The target is a bacterial FCP1 homology domain-containing protein.

Target sequence: MPVNNKILFILDLDHTLIYGSYAQKEPAEFLFQHNKYLKVYKRNLAEDLVRLCRNKGDIIVYTTALRGYAKTICKRLEINPTELLSRKHCKVKNGSHKKQMKQEWLEQYEKIIVIDDSPNVWLLENEKVDFLVPIEFRGEKEDMGLVKIIEQIEIL

Starting minibinder sequence: MEKIIREEDLTEDEKKILEYAEDYLGDPSRVDPNAFLEAVKKVLGGPEKAKALKKIFKLVDDDEEDYKAVDELFEEIAENIKRIAEARKQ

The predicted pose of the binder on its target:
Amino acid sequence: MPVNNKILFILDLDHTLIYGSYAQKEPAEFLFQHNKYLKVYKRNLAEDLVRLCRNKGDIIVYTTALRGYAKTICKRLEINPTELLSRKHCKVKNGSHKKQMKQEWLEQYEKIIVIDDSPNVWLLENEKVDFLVPIEFRGEKEDMGLVKIIEQIEIL
Amino acid sequence: MEKIIREEDLTEDEKKILEYAEDYLGDPSRVDPNAFLEAVKKVLGGPEKAKALKKIFKLVDDDEEDYKAVDELFEEIAENIKRIAEARKQ
Repeated sequence: MPVNNKILFILDLDHTLIYGSYAQKEPAEFLFQHNKYLKVYKRNLAEDLVRLCRNKGDIIVYTTALRGYAKTICKRLEINPTELLSRKHCKVKNGSHKKQMKQEWLEQYEKIIVIDDSPNVWLLENEKVDFLVPIEFRGEKEDMGLVKIIEQIEIL
Repeated sequence: MEKIIREEDLTEDEKKILEYAEDYLGDPSRVDPNAFLEAVKKVLGGPEKAKALKKIFKLVDDDEEDYKAVDELFEEIAENIKRIAEARKQ
């Protein structure tokens, strides 16, 4: 049984690190084209955030996105998470996809940091989890929503 | 090479459809399936409407592994919206 004083970072994708849009969002930073019309744009500092998290601990991606889409995003952002949880791993409650903390994460890590623009999708129990909640990203070129998140992680 | 949809060319209903398509793929907590269905009914007509409605109904029943069908549906809807918007500029 691994016993580490590691930090676990649980990263959201959509509206946190990327934004997919059928309408052209140039000059936002293009990441890849998903289909004939859908382009995916990278949030400023998204790759820097990923590298910082990887240097400080383990990364899990937990997203409500469909699996294939989430896999491509992770590849293009070079996230390489230890687990990728997608839509099928979410609990459907009252018609909404909800995220749940796994008991093994709470046992394995001393500190868990969730980075998610929509913290209300999480079903939490009485366990300590820190939420870093950036403002929703919608493809703006001058977005600065990750700056404070990165600053908070740097001091850990 | 370039399949470009410009936001300024779209009606509010058309924007809503494309936003719902974006959110269905990535963040379904933002999707209201009934609102999406109603917007499609208002914007698309004839065979295109019938085809889209049939596929939308299947999405409710399908598991995650059928995301190619999701992509095909939303790509077709986007193509139709682009065509409709271009026709208004004529």

All structures and outcomes here come from computational predictions, not measurements.

## Mutant 1: p.Asp27Met

Binder Asp27 sits in a loop and only grazes target His15, Thr64 and Arg87. With p.Asp27Met, the binder is predicted to bind far more loosely than the starting design, which remains the incumbent. No reliable pose emerges. The faint original contacts do not explain so large a loss, though aspartate may help shape the loop.

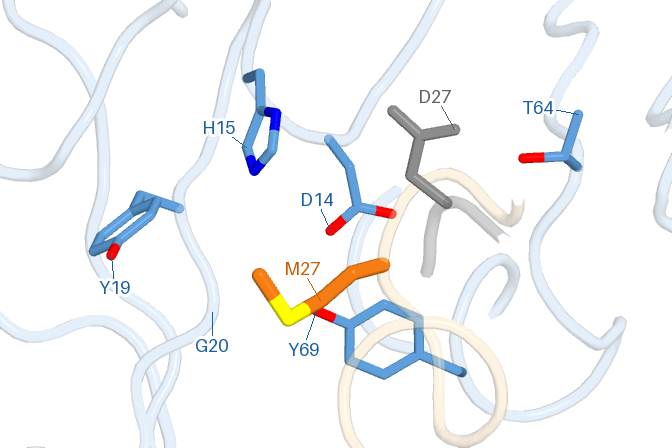
Close-up of p.Asp27Met, with the old side chain gray, the new one orange, and target residues including His15 and Thr64 blue. Throughout, dashed lines are the polar contacts of just the one model drawn; only those that persist from model to model count as bonds in the text.

## Mutant 2: p.Tyr67Leu

Tyr67, on the binder's helix 4, rests against target Leu66 and Gly68. As far as predicted binding goes, p.Tyr67Leu is beneficial, and this mutant becomes the incumbent. Leucine meets target His34 and Gly68, while binder Asp27 settles against target His15. A smaller aliphatic side chain probably fits this patch better than an aromatic ring.

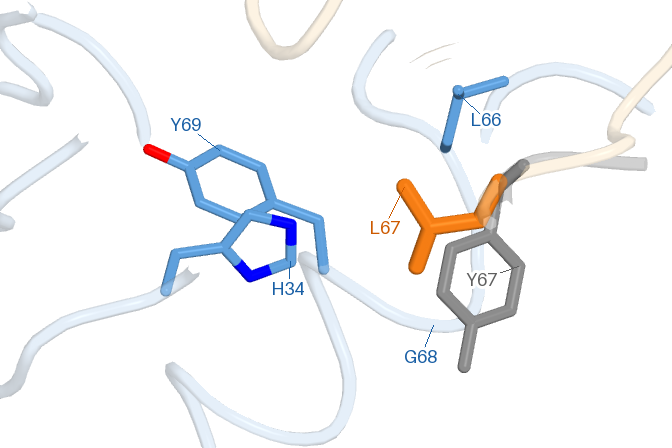
The p.Tyr67Leu site with target His34, Leu66, Gly68 and Tyr69.

## Mutant 3: p.Ile4Val

Ile4, in the binder's N-terminal loop, touches target Gln24. Modeled here is p.Ile4Val, and it appears to leave binding essentially unaffected, so the incumbent stays. Valine keeps that contact, and binder Leu67 picks up target Leu66. Isoleucine's extra carbon seems dispensable.

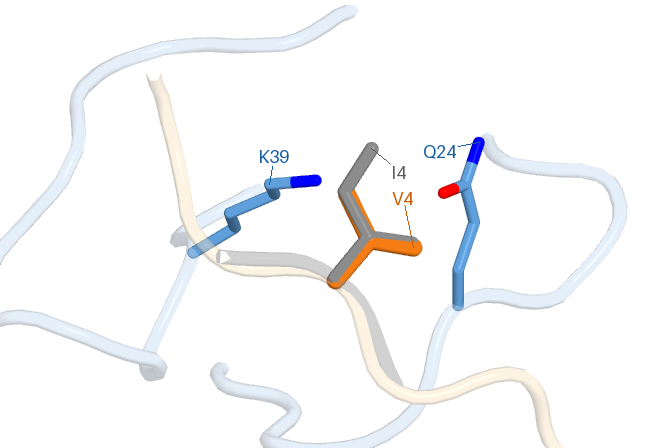
The p.Ile4Val site with target Gln24 and Lys39.

## Mutant 4: p.Glu19Arg

Binder Glu19, on helix 1, makes only marginal contact with target Arg138. With p.Glu19Arg, the binder is predicted to bind much like the incumbent, which is retained. The new arginine lies against target Arg138 despite their shared charge. Solvent screening may soften the repulsion.

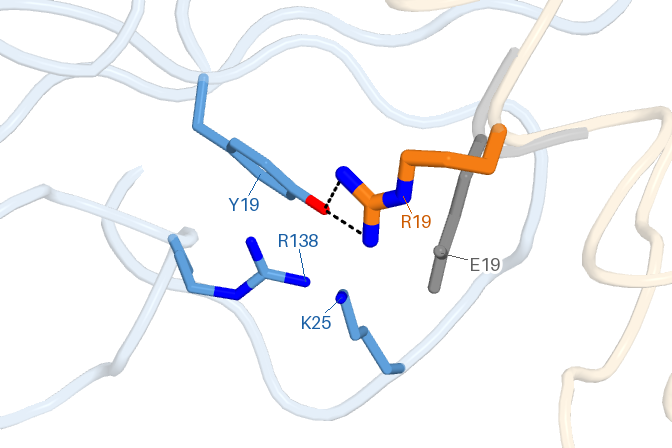
The p.Glu19Arg site with target Tyr19, Lys25 and Arg138.

## Mutant 5: p.Leu67Val

Binder Leu67 contacts target His34 and Gly68 from helix 4. For computed binding, p.Leu67Val is about neutral, and leucine stays. Valine touches target Leu66 instead. The patch apparently accepts either compact hydrophobic residue, even though their neighbors differ.

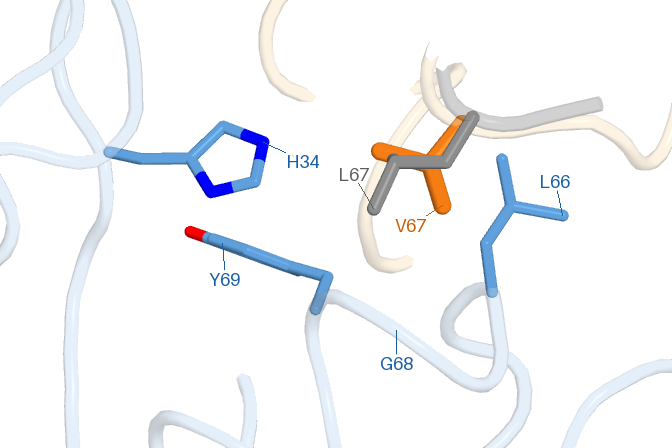
The p.Leu67Val site with target His34, Leu66, Gly68 and Tyr69.

## Mutant 6: p.Glu2Asp

Glu2, near the binder's N-terminus, has no persistent contact with the target. When modeled, p.Glu2Asp appears to leave binding much as it is, and it is not adopted. Aspartate finds no lasting partner either, which likely explains the indifference. Binder Asp27 loses its hydrogen bond and packing with target His15 at no evident cost.

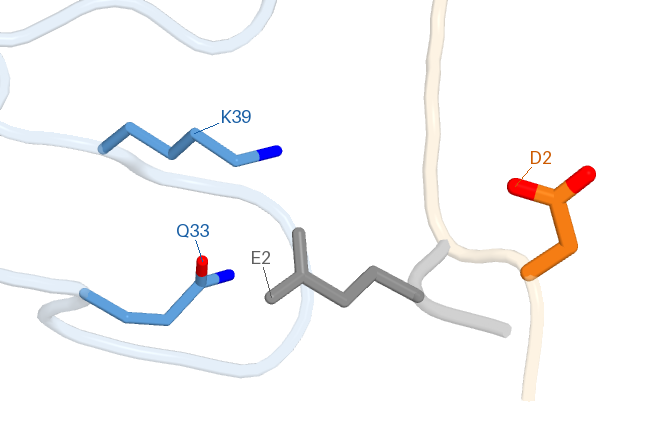
The p.Glu2Asp site with target Gln33 and Lys39.

## Mutant 7: p.Arg30Glu

Binder loop residue Arg30 forms salt bridges with target Asp117 and Glu136, and both leans on and hydrogen-bonds to target His15. The p.Arg30Glu mutant is predicted to bind far more loosely than the incumbent and is discarded. It cannot be placed on the target with confidence. Reversing the charge probably turns attraction to this acidic patch into repulsion.

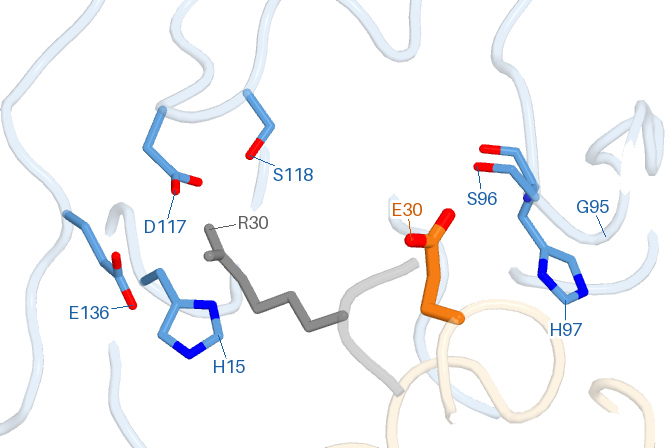
The p.Arg30Glu mutant laid onto the earlier pose, near target His15, Asp117 and Glu136.

## Mutant 8: p.Asp71Gln

Binder Asp71, on helix 4, hydrogen-bonds to target His34 and Asn35 and sits against the latter. As far as predicted binding goes, p.Asp71Gln is detrimental, so aspartate stays. Glutamine bonds to the side chain and backbone of target His34 but lets go of Asn35, and binder Asp27 disengages from target His15. The shorter, charged aspartate may be better suited to bridging these neighboring polar residues.

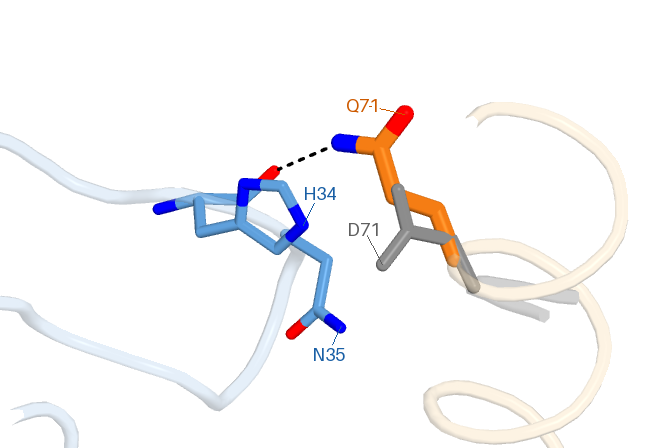
The p.Asp71Gln site with target His34 and Asn35.

## Mutant 9: p.Pro28Asp

Pro28, in the binder loop after helix 1, nestles against target Thr64, Arg87 and His97. The modeled mutation is p.Pro28Asp, and it appears to impair binding severely, leaving the incumbent in place. There is no dependable pose to inspect. Proline likely supplies both a nonpolar surface and a backbone restraint that aspartate cannot replace.

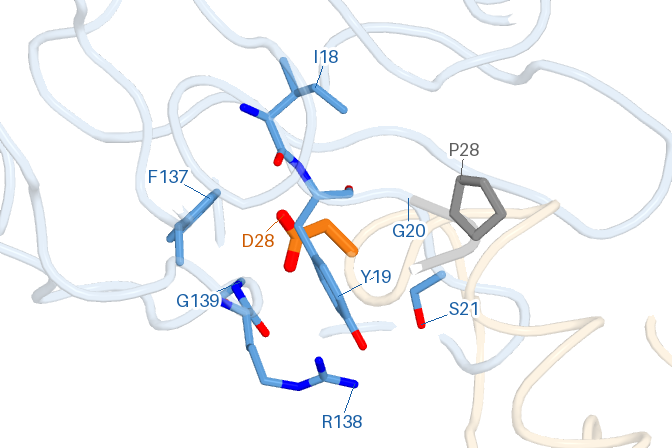
The p.Pro28Asp mutant laid onto the earlier pose, with target Tyr19, Gly20, Phe137 and Arg138 among the residues drawn.

## Mutant 10: p.Glu22Ala

Binder Glu22, on helix 1, lies along target Gly20, Ser21 and Tyr22, hydrogen-bonding to target Tyr19, Ser21 and the Tyr22 backbone. For predicted binding, p.Glu22Ala is beneficial, and it joins p.Tyr67Leu in the incumbent.

Alanine retains only the packing against target Tyr22. Elsewhere, binder Ile5 meets target Ala23 and binder Glu19 forms a salt bridge with target Arg138, although binder Asp27 approaches the like-charged target Asp117. Glutamate's hydrogen bonds may not repay the cost of stripping water from its charge, and a methyl group may let the helix seat better.

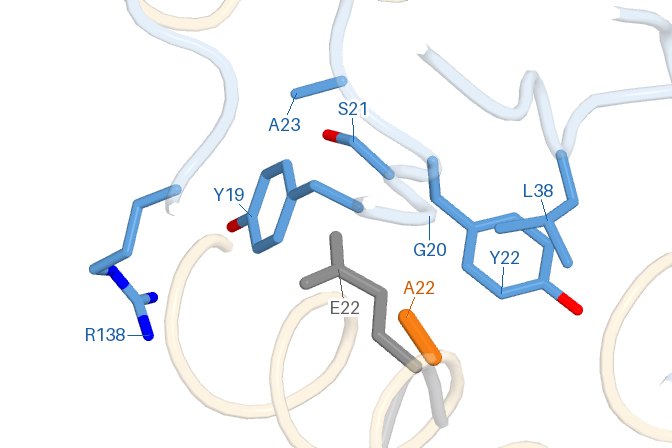
The p.Glu22Ala site with target Tyr19, Gly20, Ser21 and Tyr22.

## Mutant 11: p.Leu25Ile

Binder Leu25, late in helix 1, touches target Tyr69, while its backbone hydrogen-bonds to target Leu66 and Arg87. In the model, p.Leu25Ile appears to leave binding about the same, and the incumbent is kept. Isoleucine preserves all these interactions, suggesting that either hydrophobic shape serves. Among other shifts, binder Asp63 gains a hydrogen bond to target His97, and binder Gly26 loses one to target Thr64.

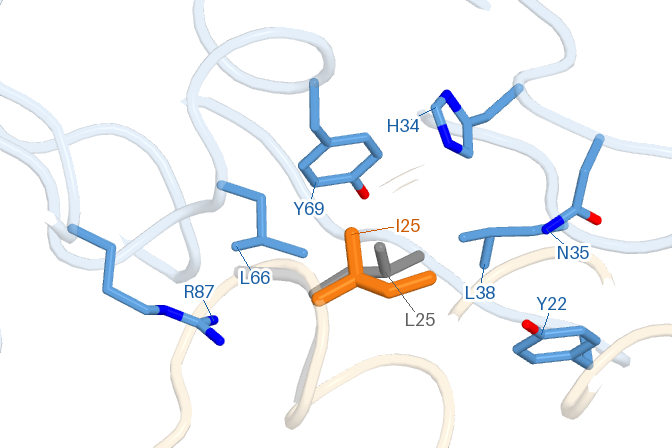
The p.Leu25Ile site with target Leu66, Tyr69 and Arg87.

## Mutant 12: p.Glu7Ser

Binder loop residue Glu7 just brushes target Ala23, Gln24 and Lys25. With p.Glu7Ser, the binder is expected to bind about as well as the incumbent, so glutamate remains. Serine rests on target Ala23, and binder Glu65 gains contact with target Leu66 as binder Asp62 loses it. The mutated position seems peripheral.

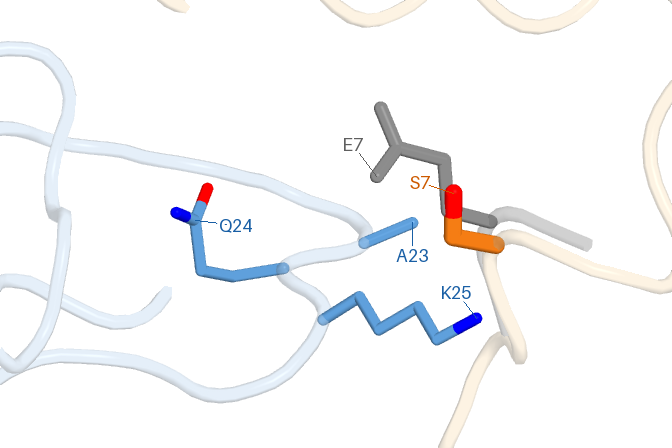
The p.Glu7Ser site with target Ala23, Gln24 and Lys25.

## Mutant 13: p.Ala21Tyr

Binder Ala21, on helix 1, sits against target Tyr22. As far as computed binding goes, p.Ala21Tyr is detrimental, and it is dropped. Tyrosine reaches target Asn35 and Leu38, hydrogen-bonding to the former, but the pose moves. Binder Ala22 leaves target Tyr22, and the salt bridge from binder Glu19 to target Arg138 breaks. The rigid ring probably cannot fit without displacing the helix.

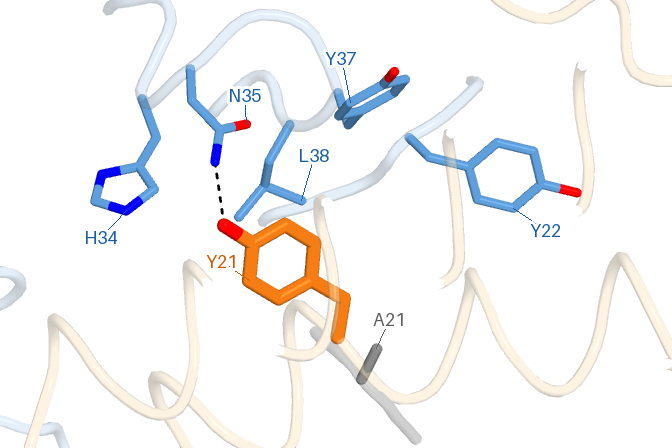
The p.Ala21Tyr site with target Tyr22, Asn35 and Leu38.

## Mutant 14: p.Leu25Arg

Binder Leu25 presents its side chain to target Tyr69 and its backbone to target Leu66 and Arg87. Modeled in this case is p.Leu25Arg, which appears to impair binding greatly and is rejected. Arginine keeps those contacts, reaches target His34 and Leu38, and hydrogen-bonds to target Tyr22. Burying a charge among largely aromatic and aliphatic neighbors likely costs more than the added contacts return.

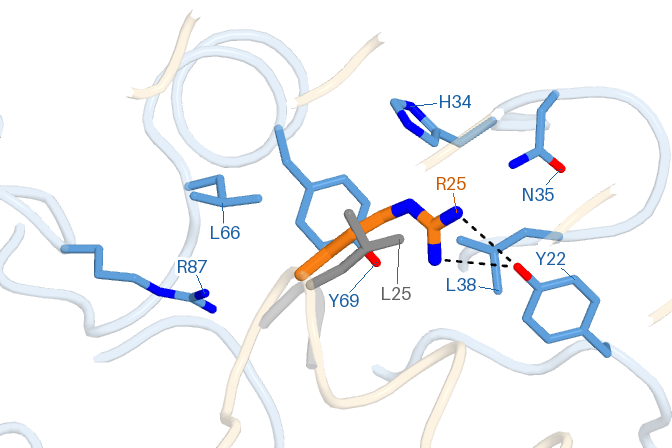
The p.Leu25Arg site with target Tyr22, His34, Leu38 and Tyr69.

## Mutant 15: p.Ala21Met

In the incumbent, binder Ala21 contacts target Tyr22. The p.Ala21Met mutant is predicted to bind about as tightly and is not carried forward. Methionine stays on target Tyr22, though some contacts elsewhere lapse, including that of binder Ala78 with the same residue. Its flexibility may let it fit where tyrosine does not, without a net gain.

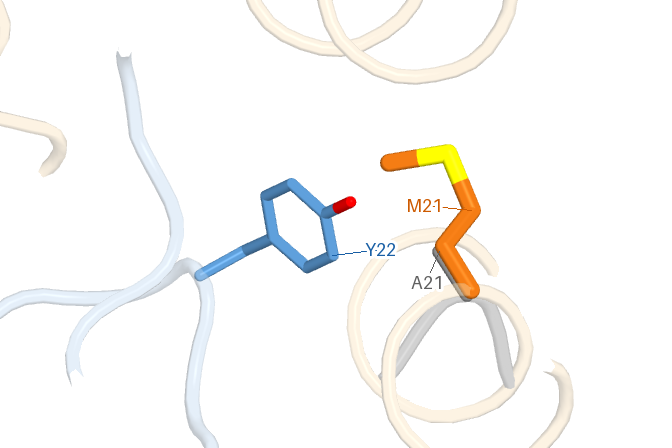
The p.Ala21Met site with target Tyr22.

## Mutant 16: p.Ala78Glu

Binder Ala78, on helix 4, tucks against target Tyr22 and Tyr37. For predicted binding, p.Ala78Glu is strongly detrimental, and the incumbent stands. Glutamate only skims target Tyr37, and the binder changes position. Binder Ile5 loses target Ala23 and Tyr37, and binder Glu19 loses its salt bridge to target Arg138. This aromatic surface probably cannot accommodate the longer, charged side chain.

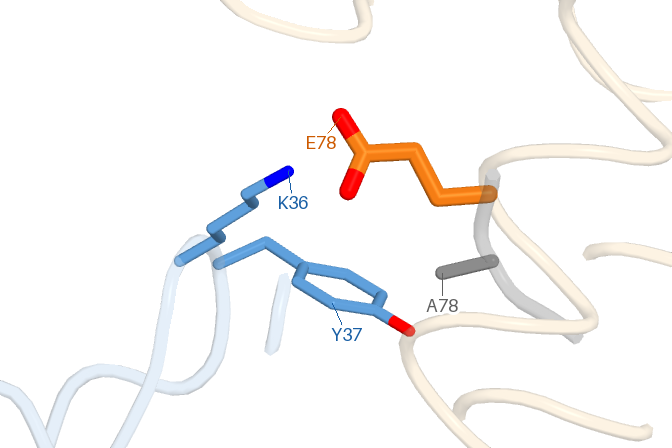
The p.Ala78Glu site with target Lys36 and Tyr37, the old binder laid onto the new pose.

## Final design

The best design carries p.Tyr67Leu + p.Glu22Ala. It is predicted to bind far better than the starting design, and its interface is modeled with confidence.

Final sequence: MEKIIREEDLTEDEKKILEYAADYLGDPSRVDPNAFLEAVKKVLGGPEKAKALKKIFKLVDDDEEDLKAVDELFEEIAENIKRIAEARKQ

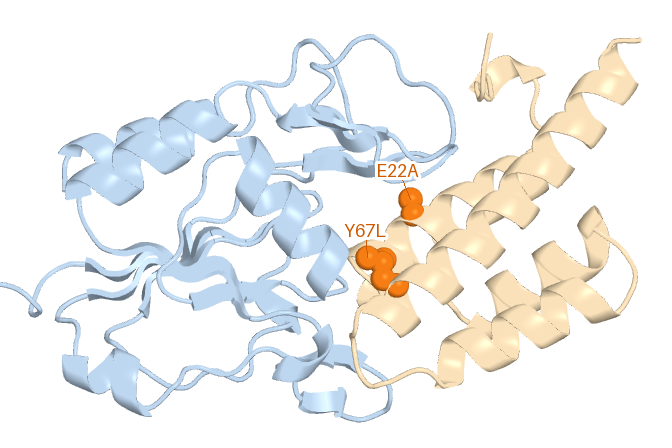
The final complex, with the target pale blue, the binder pale orange, and side chains that differ from the start as orange spheres.

## What the predictions favor

The predictions favor compact, nonpolar binder side chains around target Tyr22 and Tyr37: alanine over glutamate at binder positions 22 and 78, and alanine or flexible methionine over tyrosine at 21. Binder position 25 suits leucine or isoleucine against target Tyr69, and position 67 suits leucine or valine near target Leu66.

In the binder loop, they favor keeping Asp27, Pro28 and Arg30, the last paired with target Asp117 and Glu136, although each is tested with only one replacement. Binder Asp71 is preferred to glutamine beside target His34 and Asn35. Binder positions 2, 4, 7 and 19 tolerate the mutations tried.

The models argue against placing charges on the aromatic patches, facing the acidic patch with an acid, or adding rigid bulk at binder position 21, even where a side chain offers extra hydrogen bonds.